Side-chain changes in a nanobody designed against redoxin

The target was a redoxin, possibly a single domain of a larger protein. The site had two adjoining parts: a helical stretch bearing hydrophobic and charged side chains, and a β-strand with backbone groups available for pairing.

Target sequence: MSNKQKIILWSKNGCSYCQDIQSYFNEQHITYSTIDVTEHDHYRNILEEKYGVRYVPVVEISRDTHVYQALLNPDIDTLRKALS

Starting nanobody (VHH, 125 residues): EVQLVESGGGVVQPGGSLRLSCAASGFTISDYAMYWYRQAAGIERELIAAIFRRGGTFYVDSVKGRFTISRDNSENTMYLQMNSLRAEDTGLYYCARWTTRRTVDPDYVIAIVSWGQGTLVTVSS

Predicted starting complex, target first:
Amino acid sequence: MSNKQKIILWSKNGCSYCQDIQSYFNEQHITYSTIDVTEHDHYRNILEEKYGVRYVPVVEISRDTHVYQALLNPDIDTLRKALS
Amino acid sequence: EVQLVESGGGVVQPGGSLRLSCAASGFTISDYAMYWYRQAAGIERELIAAIFRRGGTFYVDSVKGRFTISRDNSENTMYLQMNSLRAEDTGLYYCARWTTRRTVDPDYVIAIVSWGQGTLVTVSS
């Protein structure tokens, strides 16, 4: 049974903030999955419905299936605090 | 108490159809965005479709054109009509309600998700 946190990065190509987050996750050996909106722009409708934003990056963090933390355009310090 | 109960799963051949139901209690289904997720063995739950409070719909590309989400407000029930089913559609299907709470930090949101128990869809020859 895994107690691992689940991390989802909403991203697009050409997004330097998204790339910074990916580099941070990779350097820290943090497992994450990506939702890429580059050729799936209608996926932004989900971000808008859930969080009221259409921009990326957005990071969703869950330690169980019932509660998610959503970080809207976070910087690395914000990510580090949320993941500690 | 918020409850979601999925039904309508079963075994079907490729190309077949199924209609899933999500009966809601403890809240009015039309007041919330409602979601269908599926979970294949060994994989995390994945969003596949949504119906928004104002009636707009969303589908991931792999189901768009084959699946239709809808709701019946008089029955307080959401549906997923699944046509042209494929082997990769096999999995446990969950309905979900998401609610969000803003925090004092405007860039940090808490989401609470209510799930049903899931209904199994098996697509096999």

Numbering runs sequentially along each chain and follows no antibody scheme. The structures and the effects on binding are a prediction model's estimates, presumably sensible, but none was measured.

In the starting model, CDR1, CDR2 and nearby framework residues covered the target's helical stretch, from H42 to Y51. Binder F52 and F58 lay against it, and binder R53 formed a salt bridge with target E49. CDR3 ran alongside the strand, with binder D107, V109, A111 and V113 making backbone hydrogen bonds to target L72, A70, Y68 and H66, respectively. Every change below was in the nanobody. Each step was built on and compared with the current lead, the best-ranked design up to that point.

1. V109K gave a predicted gain over the starting design. Like the valine, the lysine in this CDR3 position rested against target Y51 and L72 and paired through its backbone with target A70. The long aliphatic stem of lysine can serve as a hydrophobic surface while its charge reaches solvent, which may be why it fitted. The contacts did not explain the gain, however, and binder R102 actually lost its hydrogen bond to the backbone of target Y51. This variant became the current lead.

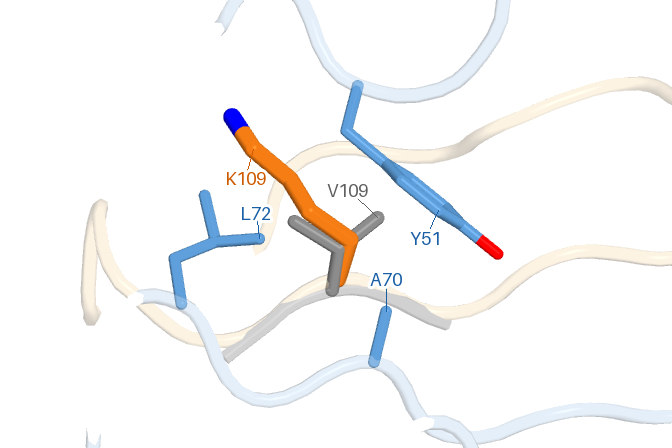
V109K is shown with target Y51, A70 and L72, the old side chain in gray, the new one in orange and the target residues in blue. In every panel, a dashed line is a polar contact in that particular model; the text follows the consensus of the predictions, so the two can differ.

2. F52N/I110V/A111V was predicted to impair binding severely. In the current lead, F52 of CDR2 covered target N45, I46 and E49, while in CDR3 I110 only grazed the strand and A111 paired with the backbone of target Y68. The variant could not be placed reliably on the target, so there were no new contacts to read. Replacing a broad aromatic surface with a small amide was a plausible cause, but it could not be separated from the two valine substitutions.

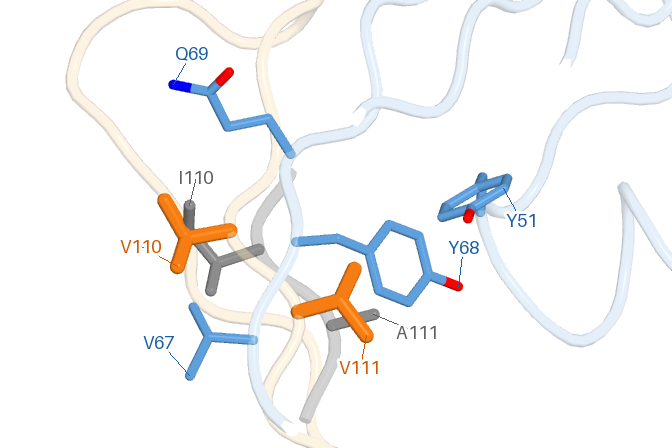
A111V and I110V are shown with target Y51, V67, Y68 and Q69.

3. The predicted effect of T100E was negative. In the current lead, this CDR3 threonine hydrogen-bonded to the backbone of target K50 and sat against target Y51. Glutamate kept neither interaction and merely brushed K50. An acid near a lysine looks attractive on paper, but the short hydroxyl-bearing side chain probably suited a close approach to the backbone that a longer, charged one could not reproduce.

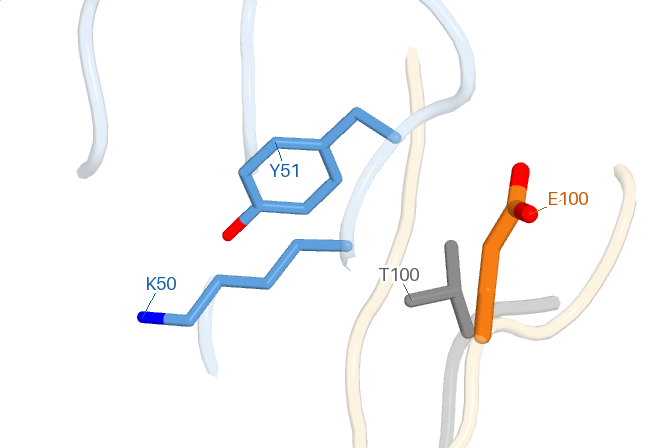
T100E is shown beside target K50 and Y51.

4. A33H, in CDR1, brought a predicted loss. Alanine had been in contact with target E49, and histidine kept that contact and added a hydrogen bond, so the contacts alone did not account for the result. Perhaps the ring crowded a glutamate already engaged by binder F52 and R53, or cost more to desolvate than the new bond repaid.

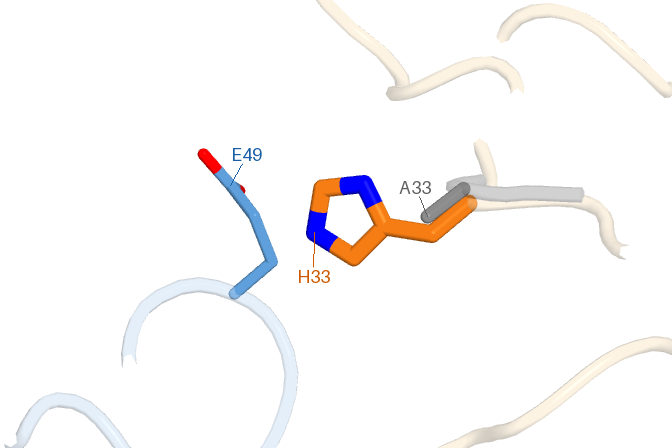
A33H is shown next to target E49.

5. F58M left predicted binding about where it was. Methionine covered target H42, Y43 and I46 as the CDR2 phenylalanine had, suggesting that this patch needed a hydrophobic partner but not necessarily a ring. Nearby, binder Y35 came away from target K50, binder L47 left target I46, and binder Y59 lost its backbone hydrogen bond to target H42, all with little net effect. The current lead kept F58.

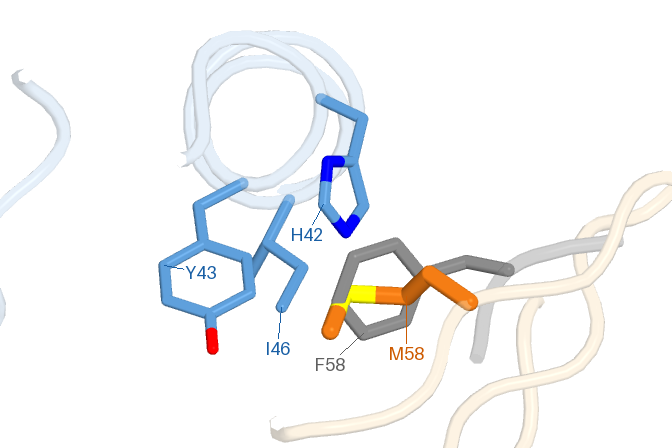
F58M is shown with target H42, Y43 and I46.

6. I110F was predicted to impair binding. The CDR3 isoleucine had only skimmed target V67, Y68 and Q69, whereas phenylalanine settled against V67 and Q69. The added contact did not explain the loss. Position 110 lay between two residues that paired with the target's backbone, and accommodating a bulky ring there may have strained that arrangement.

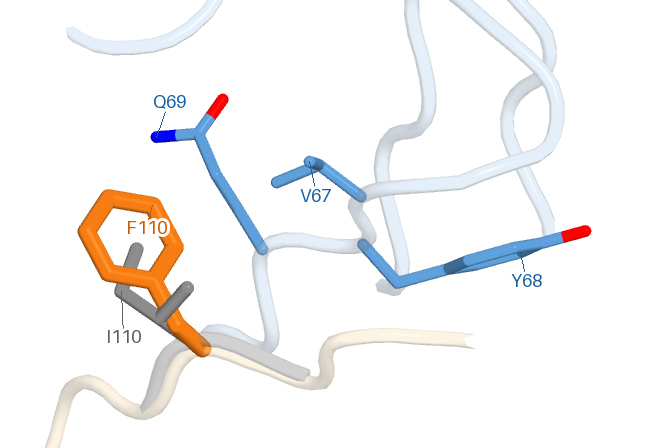
I110F is shown alongside target V67, Y68 and Q69.

7. With K109R, the predicted effect was neutral. Arginine preserved the contacts with target Y51 and L72 and the backbone bond to A70, and binder framework residue Y37 picked up a hydrogen bond to target K50. The two long, basic side chains appeared interchangeable here, and lysine stayed in the current lead.

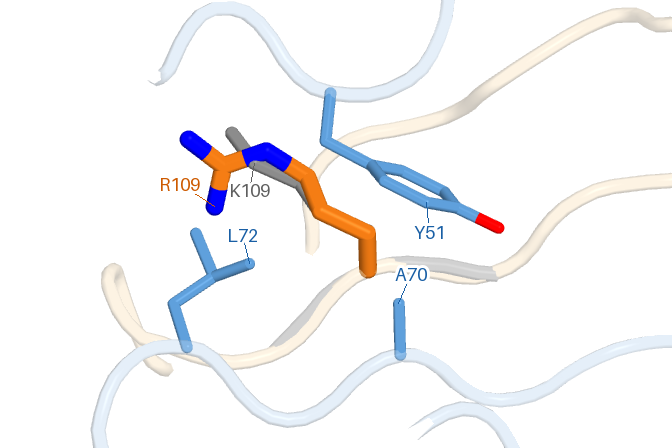
K109R is shown with target Y51, A70 and L72.

8. Y59Q/A111W/V113N produced a large predicted loss. In CDR2, residue 59 lost its backbone hydrogen bond to target H42. In CDR3, W111 no longer paired with target Y68 and only grazed H66 and V67. V113 had bonded to the backbone of target H66 and leaned on H66 and Y68, but N113 found no stable partner. Binder T100, Y108 and K109 lost interactions as well. Much of the strand pairing had come undone, possibly because tryptophan was too large or asparagine too polar, though no single change could be blamed.

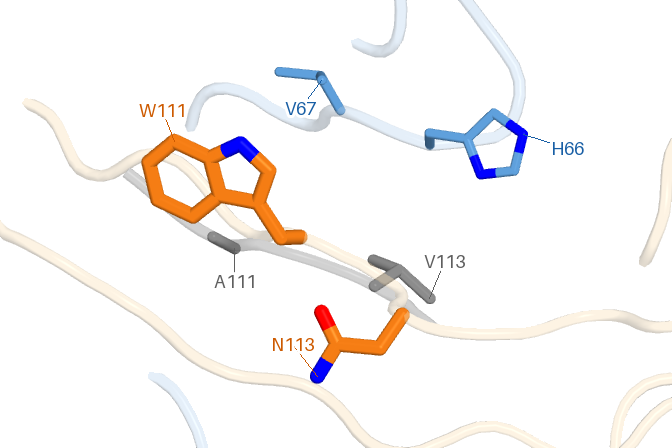
A111W and V113N are shown with target H66 and V67, the old binder superimposed on the new pose.

9. A111S made no appreciable difference to predicted binding. Serine maintained the backbone hydrogen bond to target Y68, and binder framework residue D61 gained a backbone hydrogen bond to target Y43. Position 111 seemed to work mainly through its main chain, so that a small side chain was tolerated even with a hydroxyl. Alanine was retained.

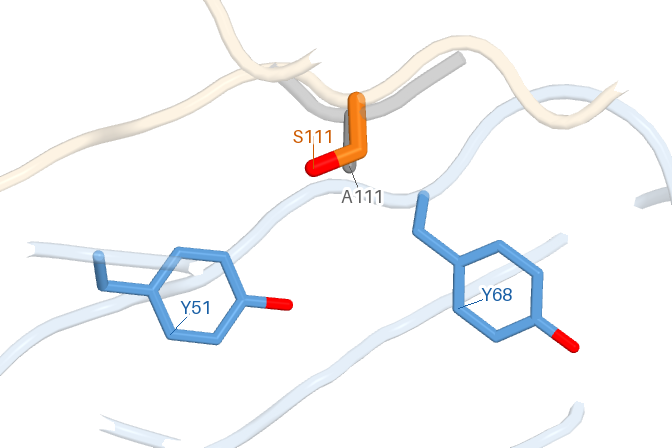
A111S is shown near target Y51 and Y68.

10. For F52M/K109G/I112V, the predicted effect was strongly negative. Methionine still reached target N45, I46 and E49. Glycine kept the backbone bond to target A70 but had no side chain to offer Y51 and L72, and shortening residue 112 left only a glancing contact with target V67. Binder A111 moved against target Y51, while binder Y35 left target K50. Glycine both removes hydrophobic surface and tends to loosen a strand, making it a reasonable suspect, but the other two changes may have contributed.

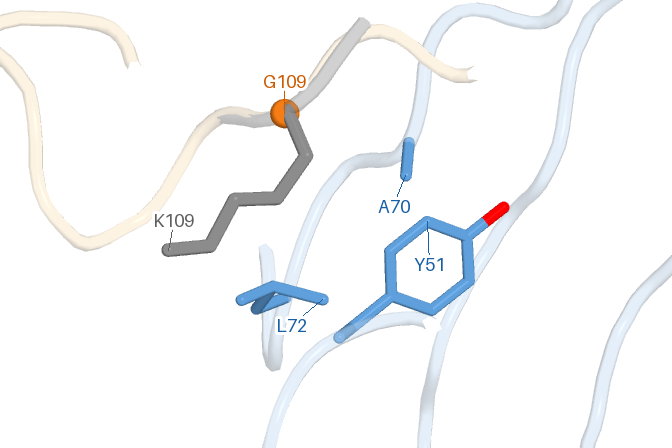
K109G is shown with target Y51, A70 and L72.

11. W98F/D107G/K109V, all in CDR3, was predicted to bind about as well as the current lead. Phenylalanine took over the tryptophan's contacts with target K50 and Y68, and glycine kept the backbone bond to target L72. Valine held on to target Y51 and A70 but did not reach L72. Elsewhere, binder A111 gained contact with target Y68, binder T100 lost its bond to target K50, and binder I112 left target V67. The changes may each have been mild or may have offset one another, and the set was not carried forward.

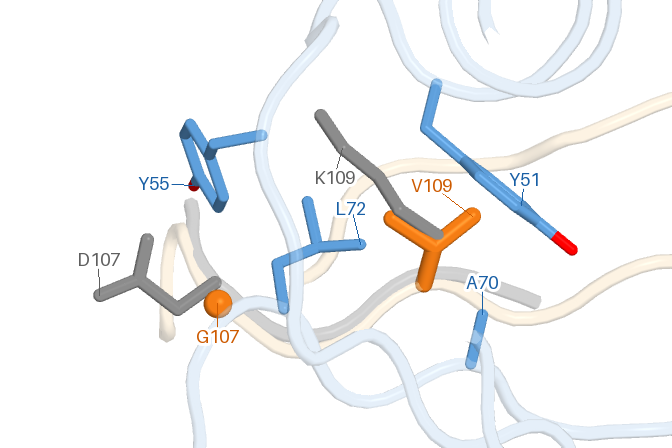
K109V and D107G are shown with target Y51, Y55, A70 and L72.

12. F58L was predicted to improve binding. Leucine occupied the same patch of target H42, Y43 and I46, and the neighboring contacts lost with methionine were lost again. This time, though, binder Y35 shifted from target K50 onto I46, and binder A111 met target Y51. A compact, branched side chain may have let the surfaces settle together better than either the ring or the flexible methionine did. The current lead now carried F58L/V109K.

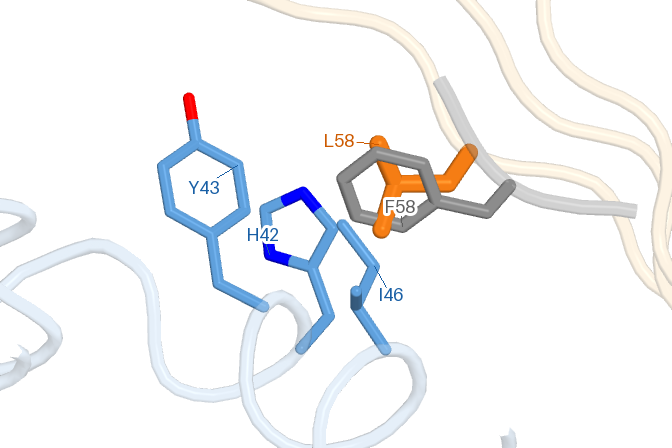
F58L is shown against target H42, Y43 and I46.

13. V113Q resulted in a predicted loss. At this end of the paired CDR3 segment, valine had made both a backbone bond and a packing contact with target H66. Glutamine preserved these and added a further hydrogen bond to H66, leaving no obvious explanation in the contacts. Valine's preference for extended backbone conformations, and the lower cost of burying it, may have mattered more than the extra bond.

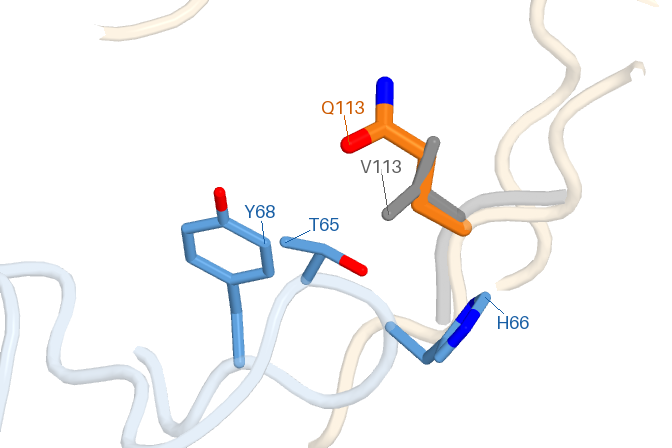
V113Q is shown with target T65, H66 and Y68.

14. The predicted effect of Y108I/K109V/I112T, again all in CDR3, was positive. Isoleucine gave up the tyrosine's hydrogen bond to target Q69 but still lay across Q69 and L71. Valine kept target Y51 and the backbone bond to A70 while losing L72, and residue 112, by now only marginally in contact, remained so. Binder T100 gained packing against target K50, as did binder I110 against target Q69. All three new residues were β-branched and may together have favored the extended shape needed for pairing, although their separate contributions were unresolved. This became the current lead, with position 109 back at its starting valine.

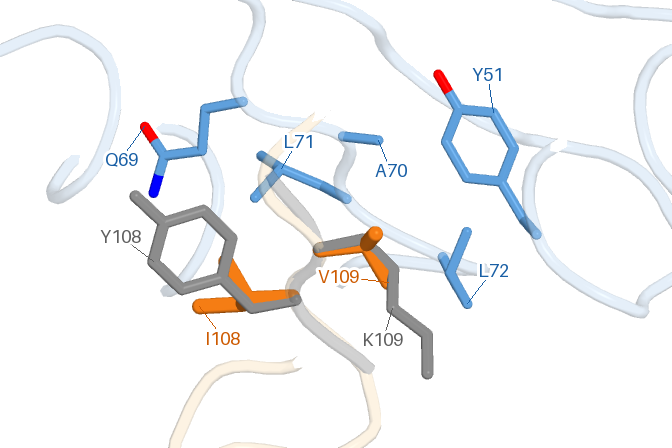
K109V and Y108I are shown with target Y51, Q69, A70, L71 and L72.

15. Y35Q caused a large predicted loss. The CDR1 tyrosine had rested on target I46, whereas glutamine made no persistent contact with the target. Some way off, binder V113 also lost its packing against target H66. Since this was a single change, the effect belonged to position 35. The ring probably helped bury I46 and may also have supported the seating of CDR3, roles that a flexible amide would fill poorly.

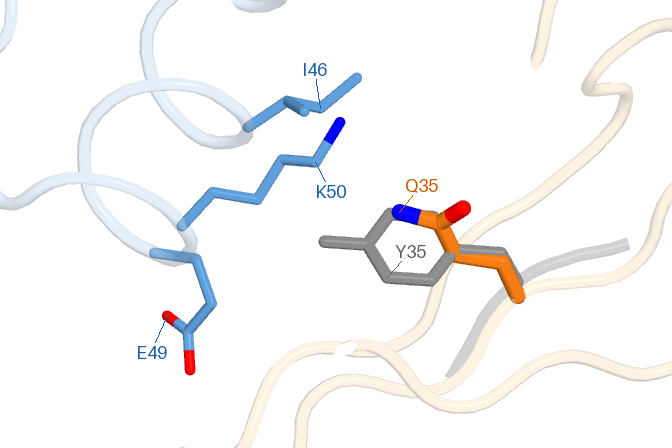
Y35Q is shown with target I46, E49 and K50.

16. Y35I/L58D/W98L was predicted to impair binding greatly. I35 lost hold of target I46. D58 still touched target H42 and hydrogen-bonded to N45, but abandoned Y43 and I46, while L98 kept target K50 and lost Y68. Binder F52 also left target I46, and binder T100 and V113 lost packing, which new contacts from framework L47 and W115 did not make up for. The pattern suggested that the hydrophobic cover over the helix had broken up, with smaller side chains and a charge where it had been, but the blame could not be apportioned. The current lead stood.

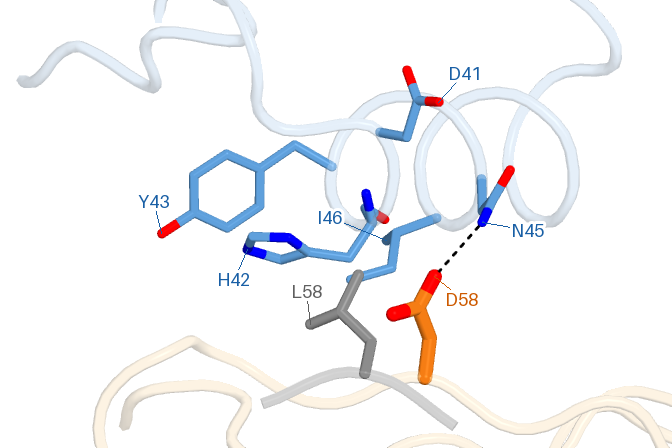
L58D is shown with target D41, H42, Y43, N45 and I46.

The best design overall came from step 14. It differed from the start by F58L/Y108I/I112T, showed a large predicted gain over it, and had a confidently modelled interface.

Final sequence: EVQLVESGGGVVQPGGSLRLSCAASGFTISDYAMYWYRQAAGIERELIAAIFRRGGTLYVDSVKGRFTISRDNSENTMYLQMNSLRAEDTGLYYCARWTTRRTVDPDIVIATVSWGQGTLVTVSS

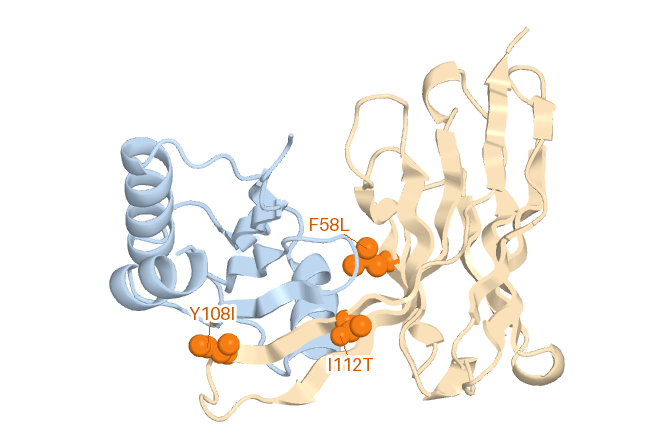
The whole final complex is shown with the target in pale blue, the binder in pale orange and the side chains that differ from the start as orange spheres.

Taken together, the predictions favored a binder that covered the target's helix with hydrophobic side chains and paired with its strand. Around target I46, that meant tyrosine at binder position 35, leucine in preference to phenylalanine or methionine at 58, and probably a large hydrophobe at 52, although F52 was never changed alone. Near target E49, K50 and Y51, they favored alanine over histidine at binder 33 and threonine over glutamate at 100. The best design also kept an aromatic ring at 98 and the salt bridge from R53.

Along the strand, the backbones of binder 107, 109, 111 and 113 carried the interface. The better-ranked designs had a side chain at 109 able to lie against target Y51, whether valine, lysine or arginine, along with isoleucine at 110, a small residue at 111 and valine at 113. I108 and T112 were favored as a set with V109. The predictions argued against a bulky ring at 110 and, less certainly because they came in combinations, against glycine at 109, tryptophan at 111 and an acid at 58. They also discouraged trading a compact nonpolar side chain for a larger polar one at 33 or 113, even when it added a hydrogen bond.